Q: The target is the intracellular proteinase inhibitor BsuPI domain-containing protein from Exiguobacterium.

Target sequence: MKKWLLIPMILYLTGCMIQPQSGSETNETSFKGTTKEGLVFEYKLTNTGDHAFDVVARSGHLLNVIVRESKSRTVVFDSRKQQSKTSQQKKRVKASETVVLKQTVQGGTIEPGTYDIEYLVEEKEKNSDSSSSVEDMEEKLK

Starting minibinder: QYYIELRNRASFVLNPADLAAAEAEMRAYAAELRRRGEPYSDLRQRRLPGGVVFQVPRRARRVRRRRQ

Every structure and outcome here comes from a prediction model, and none is measured.

What happens in the first step, which pairs I4R with A10I?

A: Computed binding stays about level. In the binder's first strand, Ile4 rests against target Glu123, whereas Arg4 forms salt bridges with both Glu123 and Glu25. Binder Ile10 reaches target Ile117, which alanine does not, and both positions keep their backbone hydrogen bonds. The pose shifts, and the added contacts bring no net gain, so the starting sequence remains the working design.

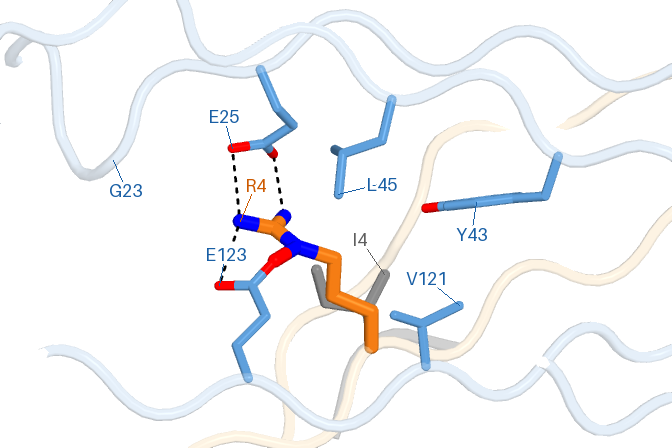
I4R, with the old side chain in gray, the new one in orange, and target residues including Glu25 and Glu123 in blue. Only one of the repeated predictions is pictured each time, with dashes for its possible hydrogen bonds; a bond that most other predictions lack is treated as absent in the text.

Q: What does R9K do?

A: It is predicted to diminish binding and is dropped. Like arginine, lysine at this first-strand position touches target Thr114 and forms a salt bridge with Asp116. It trades packing against target Ser70 for a hydrogen bond and no longer sits close to the positive Arg73. These contacts do not explain the loss.

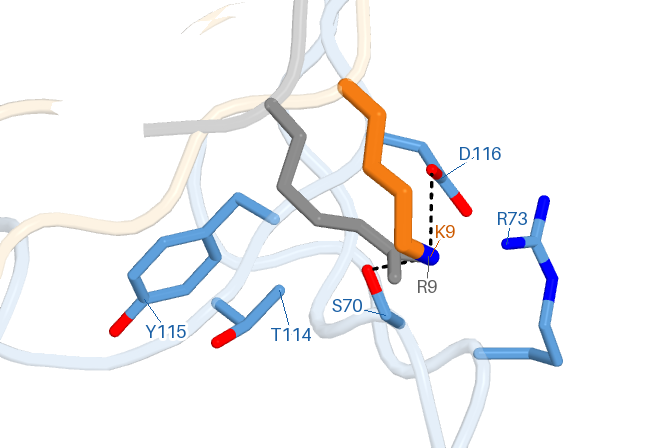
R9K beside target Ser70, Arg73, Thr114 and Asp116.

Q: And N8M, one position earlier?

A: Computed binding goes up, and N8M enters the working design. Binder Asn8 hydrogen-bonds to target Thr29. Methionine instead nestles among target Thr29, Phe31, Ile117 and Tyr119, keeping the backbone bond to Ile117 as the pose shifts. This largely hydrophobic patch probably suits a flexible, nonpolar side chain better than a short amide.

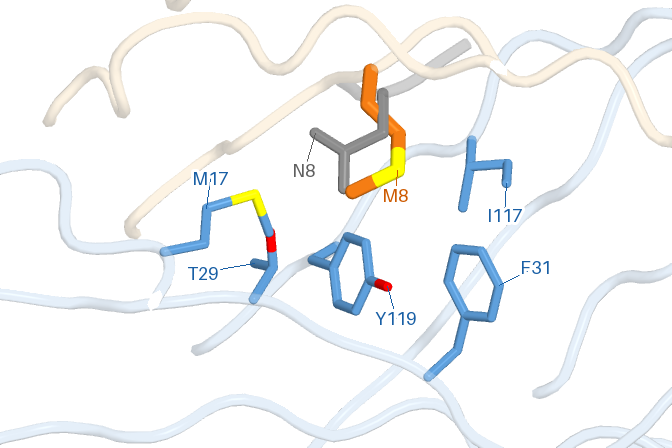
N8M among target Thr29, Phe31, Ile117 and Tyr119.

Q: How does P49T fare on that background?

A: It is predicted to be harmless, but brings no gain and is not kept. The loop proline has no lasting target contact, and threonine only grazes target Thr34. Elsewhere, binder Arg62 gains a salt bridge to target Glu25, while binder Arg46 loses its hydrogen bond to the backbone of target Phe31.

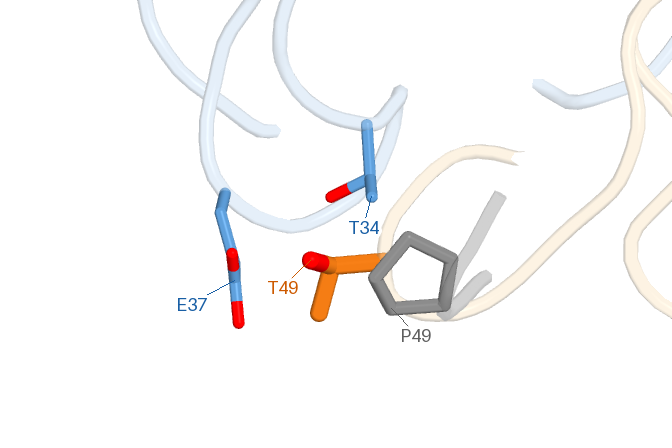
P49T near target Thr34 and Glu37.

Q: What about L6R, in the first strand?

A: This substitution is expected to hurt badly, so leucine stays. Binder Leu6 lies against target Thr29 and pairs its backbone with Tyr119. With arginine, the binder cannot be placed reliably, leaving no new contacts to interpret. A long, charged side chain may be hard to accommodate where the strands pair.

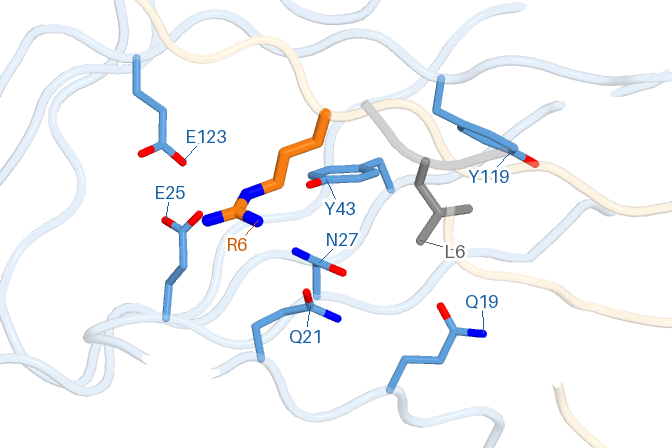
L6R laid onto the working design's pose, near target Asn27, Tyr43 and Tyr119.

Q: What comes of G50S?

A: Computed binding hardly changes, and glycine is retained. The pose shifts, but either residue in this binder loop only brushes target Thr34, so the added hydroxyl seems to have little to engage.

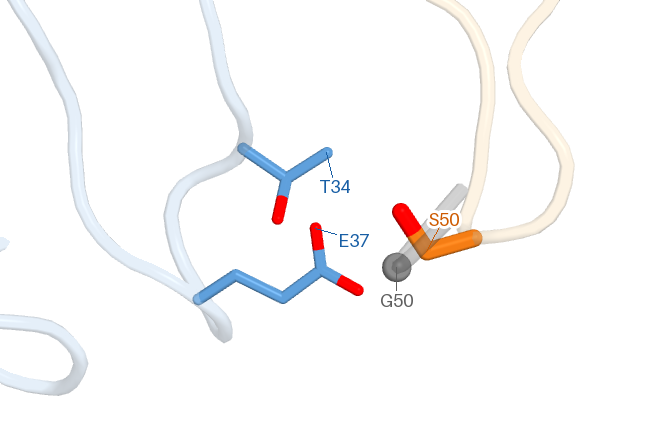
G50S with target Thr34 and Glu37.

Q: How does F12M compare?

A: It is predicted to diminish binding sharply and is discarded. Binder Phe12, in the first strand, sits among target Phe31, Thr35, Leu39, Tyr115 and Ile117. Methionine keeps the backbone bond to target Gly113 but loses Tyr115 and Ile117. The pocket appears to need the breadth of a ring, which a slender hydrophobic chain cannot supply.

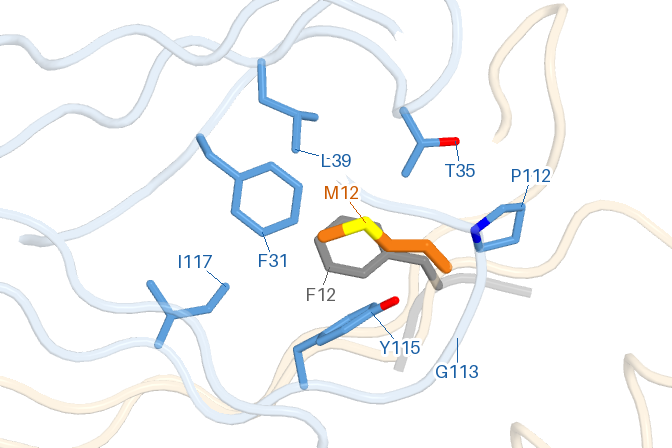
F12M amid target Phe31, Thr35, Leu39, Tyr115 and Ile117.

Q: What if L6W and S11L come together?

A: The pair is predicted to be very harmful, and neither is adopted. In the working design, Leu6 touches target Thr29 and Ser11 hydrogen-bonds to target Thr114, but the variant has no trustworthy pose. Both substitutions add bulk along the pairing strand, and leucine removes a hydroxyl. Either or both could be responsible.

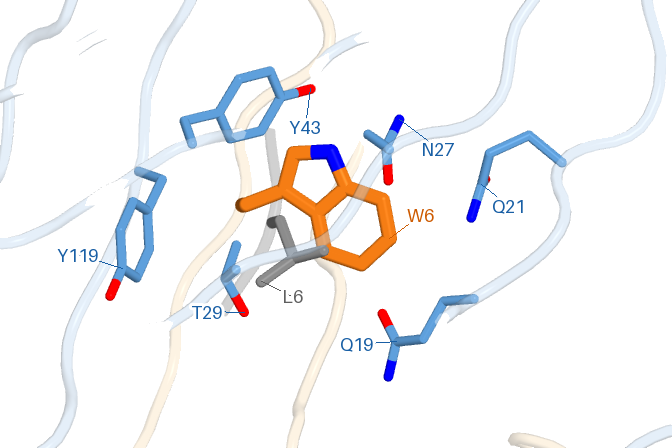
L6W overlaid on the working design's pose, with target Thr29, Tyr43 and Tyr119.

Q: And L6H by itself?

A: It is expected to neither help nor hurt, so the binder keeps Leu6. Histidine preserves the contact with target Thr29 and the backbone bond to Tyr119, and adds a hydrogen bond to Asn27. The position thus seems to accept some polarity in a side chain of moderate size.

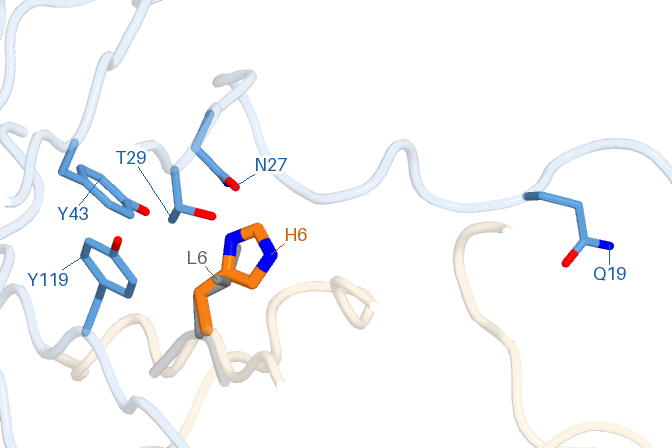
L6H beside target Asn27, Thr29 and Tyr119.

Q: What is the effect of R59V?

A: Predicted binding is much the same, and valine is not carried forward. Although the pose shifts, neither side chain in this binder loop holds a consistent target contact in this comparison, which may be why losing the charge matters little.

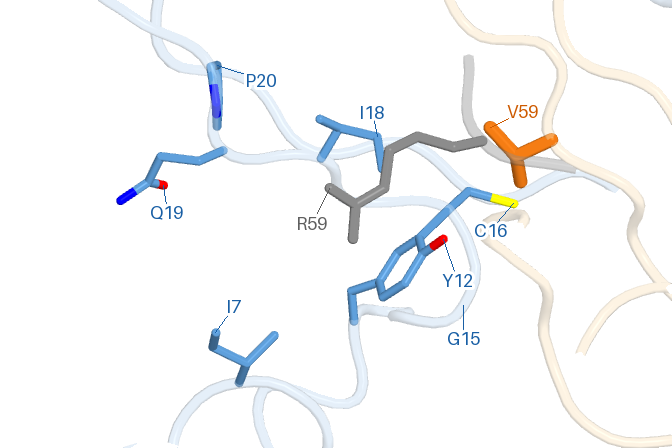
R59V near target Ile18, Gln19 and Pro20.

Q: How about L48V, in the second strand?

A: This step is predicted to be neutral, leaving the working design as it is. Binder Leu48 skims target Gly33, while valine settles against Thr34 in a shifted pose. Binder Glu5 and Phe12 lose their packing against target Glu118 and Ile117, respectively, perhaps offsetting the new contact.

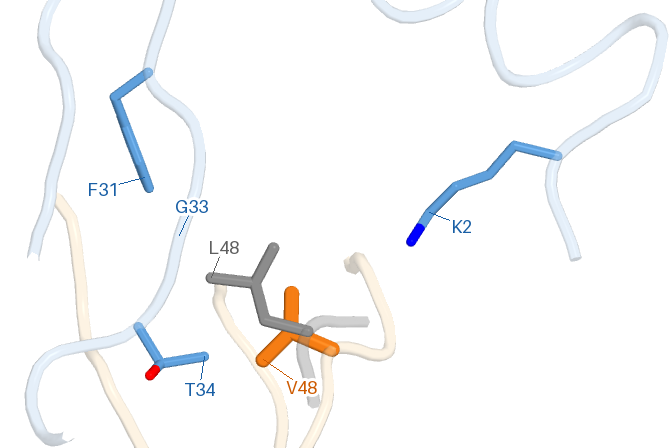
L48V alongside target Phe31, Gly33 and Thr34.

Q: Where does A60S lead?

A: Computed binding holds steady, and alanine stays. In its binder loop, Ala60 makes only glancing contact with target Asn27, and serine finds no stable partner. The position seems peripheral.

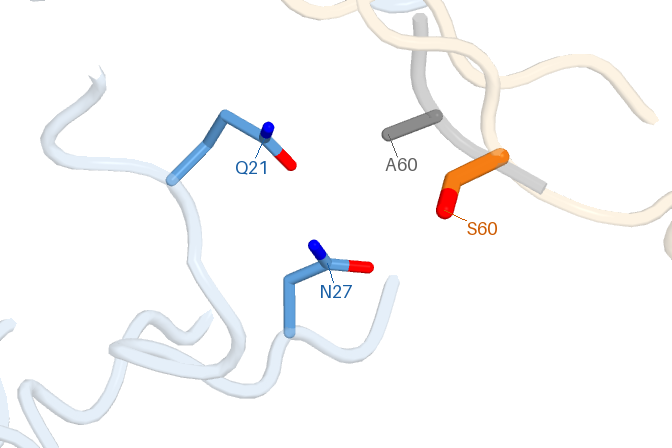
A60S near target Gln21 and Asn27.

Q: Back in the first strand, what does S11Q do?

A: Computed binding goes down steeply, so serine is retained. Glutamine still touches and hydrogen-bonds to target Thr114. However, binder Met8 loses contact with target Tyr119, and binder Phe12 with target Ile117. The longer side chain may keep its own bond at the cost of unseating its hydrophobic neighbors.

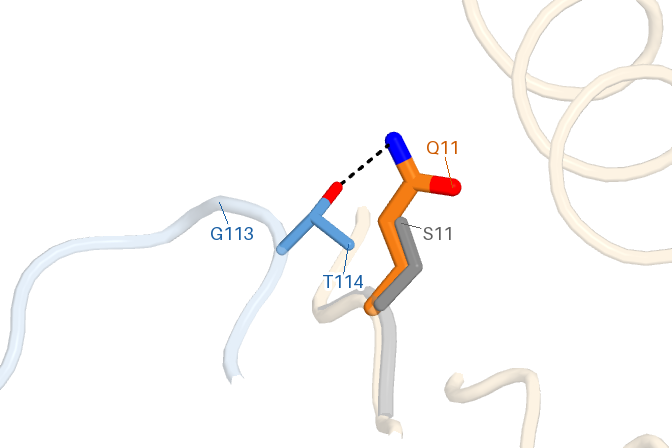
S11Q beside target Gly113 and Thr114.

Q: And S11E at the same position?

A: It too is predicted to be very harmful and is set aside. Serine's hydrogen bond to target Thr114 gives way to a pose too uncertain to read. Since neutral glutamine also fares badly, length is a likelier shared cause than charge alone.

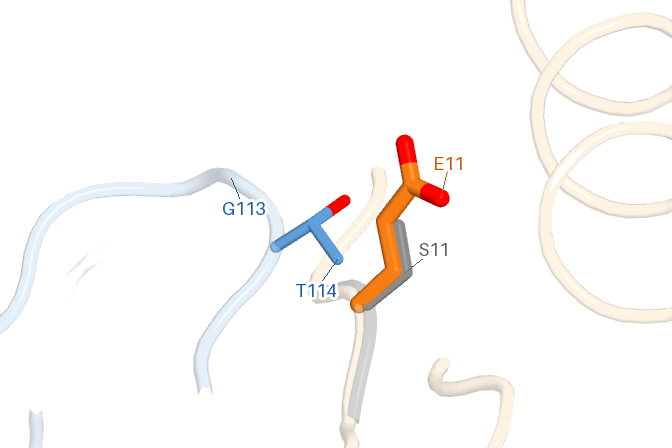
S11E laid onto the working design's pose, beside target Gly113 and Thr114.

Q: What happens with L48R?

A: It is predicted to be harmless, with no advantage to carry forward. The pose shifts, yet arginine, like leucine, only grazes target Gly33. With valine also tolerated, this binder position appears undemanding in the current design.

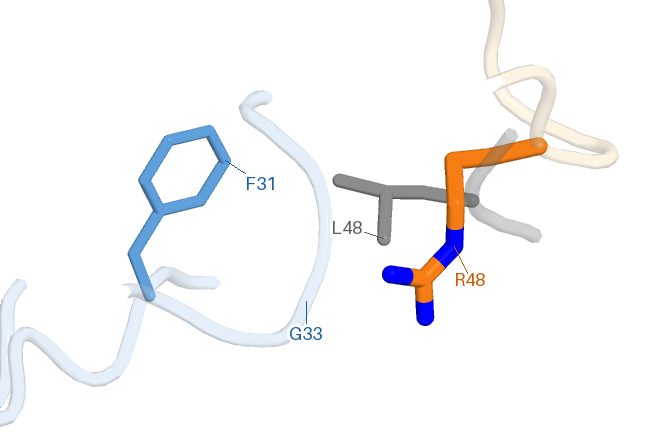
L48R near target Phe31 and Gly33.

Q: What about L14E, in the loop after the first strand?

A: This substitution is predicted to boost binding and joins the working design. Glutamate leans on target Pro112 just as leucine does. The pose shifts, and distant binder Tyr2 gains packing and a hydrogen bond with target Glu123. Those gains also accompany the neutral L6H and A60S, however, so the contacts leave the improvement unexplained.

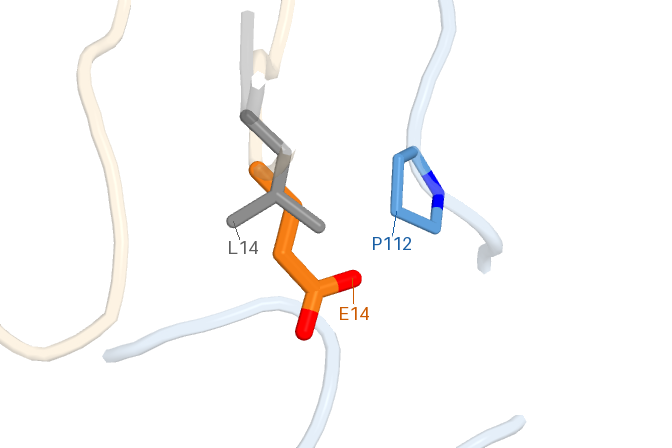
L14E next to target Pro112.

Q: How do E5S and R46A fare together?

A: They are expected to help, and both are kept. In the first strand, binder Glu5 lies against target Leu120 and Glu118, bringing negative charges together. Serine hydrogen-bonds to Glu118 instead, and binder Arg7 gains a salt bridge to it. In the second strand, Ala46 gives up arginine's bond to the backbone of target Phe31. Binder Leu48 now packs against that phenylalanine, and binder Leu6 against target Tyr119. Relief of repulsion is a plausible reason, but neither substitution is tested alone.

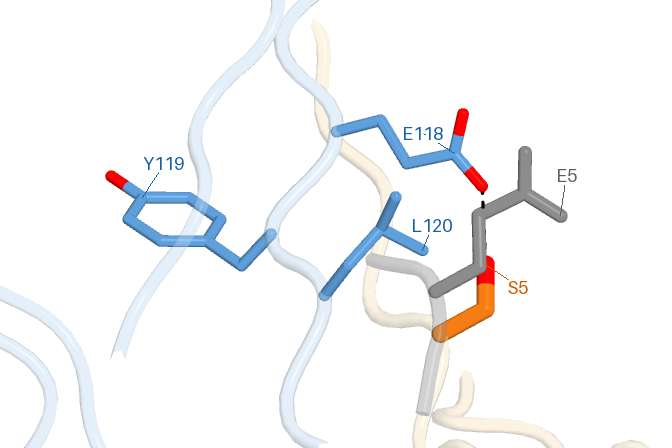
E5S with target Glu118, Tyr119 and Leu120.

Q: What does I4T change?

A: Computed binding is essentially unmoved, so isoleucine remains. Threonine replaces packing against target Glu25 with hydrogen bonds to Glu25 and Glu123, and the pose shifts. The backbone bond to target Val121 persists with isoleucine, arginine and threonine, and may matter more than the side chain.

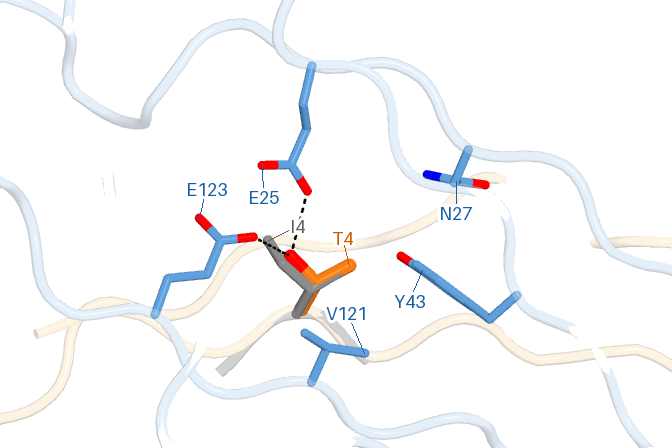
I4T among target Glu25, Val121 and Glu123.

Q: And R44E?

A: The charge reversal is predicted to make little difference and is not adopted. Binder Arg44, in the second strand, scarcely reaches target Met17, and glutamate has no persistent contact, so neither charge seems to engage the target.

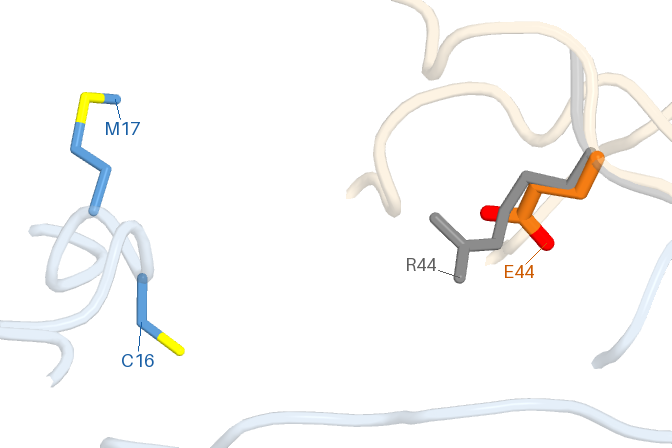
R44E near target Cys16 and Met17.

Q: Which design comes out best overall?

A: The one carrying E5S, N8M, L14E and R46A. Its predicted binding is far better than the starting design's, and its interface is modelled with confidence.

Final sequence: QYYISLRMRASFVENPADLAAAEAEMRAYAAELRRRGEPYSDLRQARLPGGVVFQVPRRARRVRRRRQ

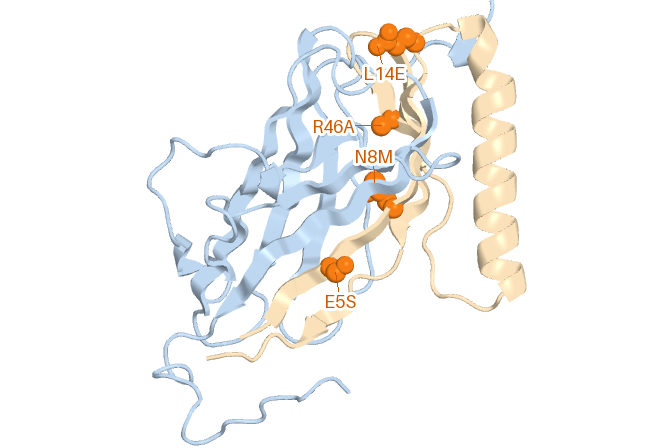
The whole final complex, with the target in pale blue, the binder in pale orange, and side chains that differ from the start as orange spheres.

Q: So what does this target want from a binder?

A: The predictions favor a strand whose even positions, from 2 to 12, pair backbone to backbone with the target from Glu123 back to Gly113. Along it, they favor hydrophobic side chains around target Phe31 and Ile117, with methionine at binder position 8 and an aromatic ring at 12. Position 11 does best with a small serine bonded to target Thr114, position 9 prefers arginine to lysine opposite target Asp116, and position 6 takes a medium-sized leucine or histidine. Glutamate is favored at 14, for unclear reasons. So is serine at 5, facing acidic target Glu118, at least alongside alanine at 46.

The predictions argue against arginine at 6, longer side chains at 11 and loss of the ring at 12. The substitutions tried at 44, 48 to 50, 59 and 60 offer little, and extra polar contacts, like those at position 4, do not by themselves raise computed binding.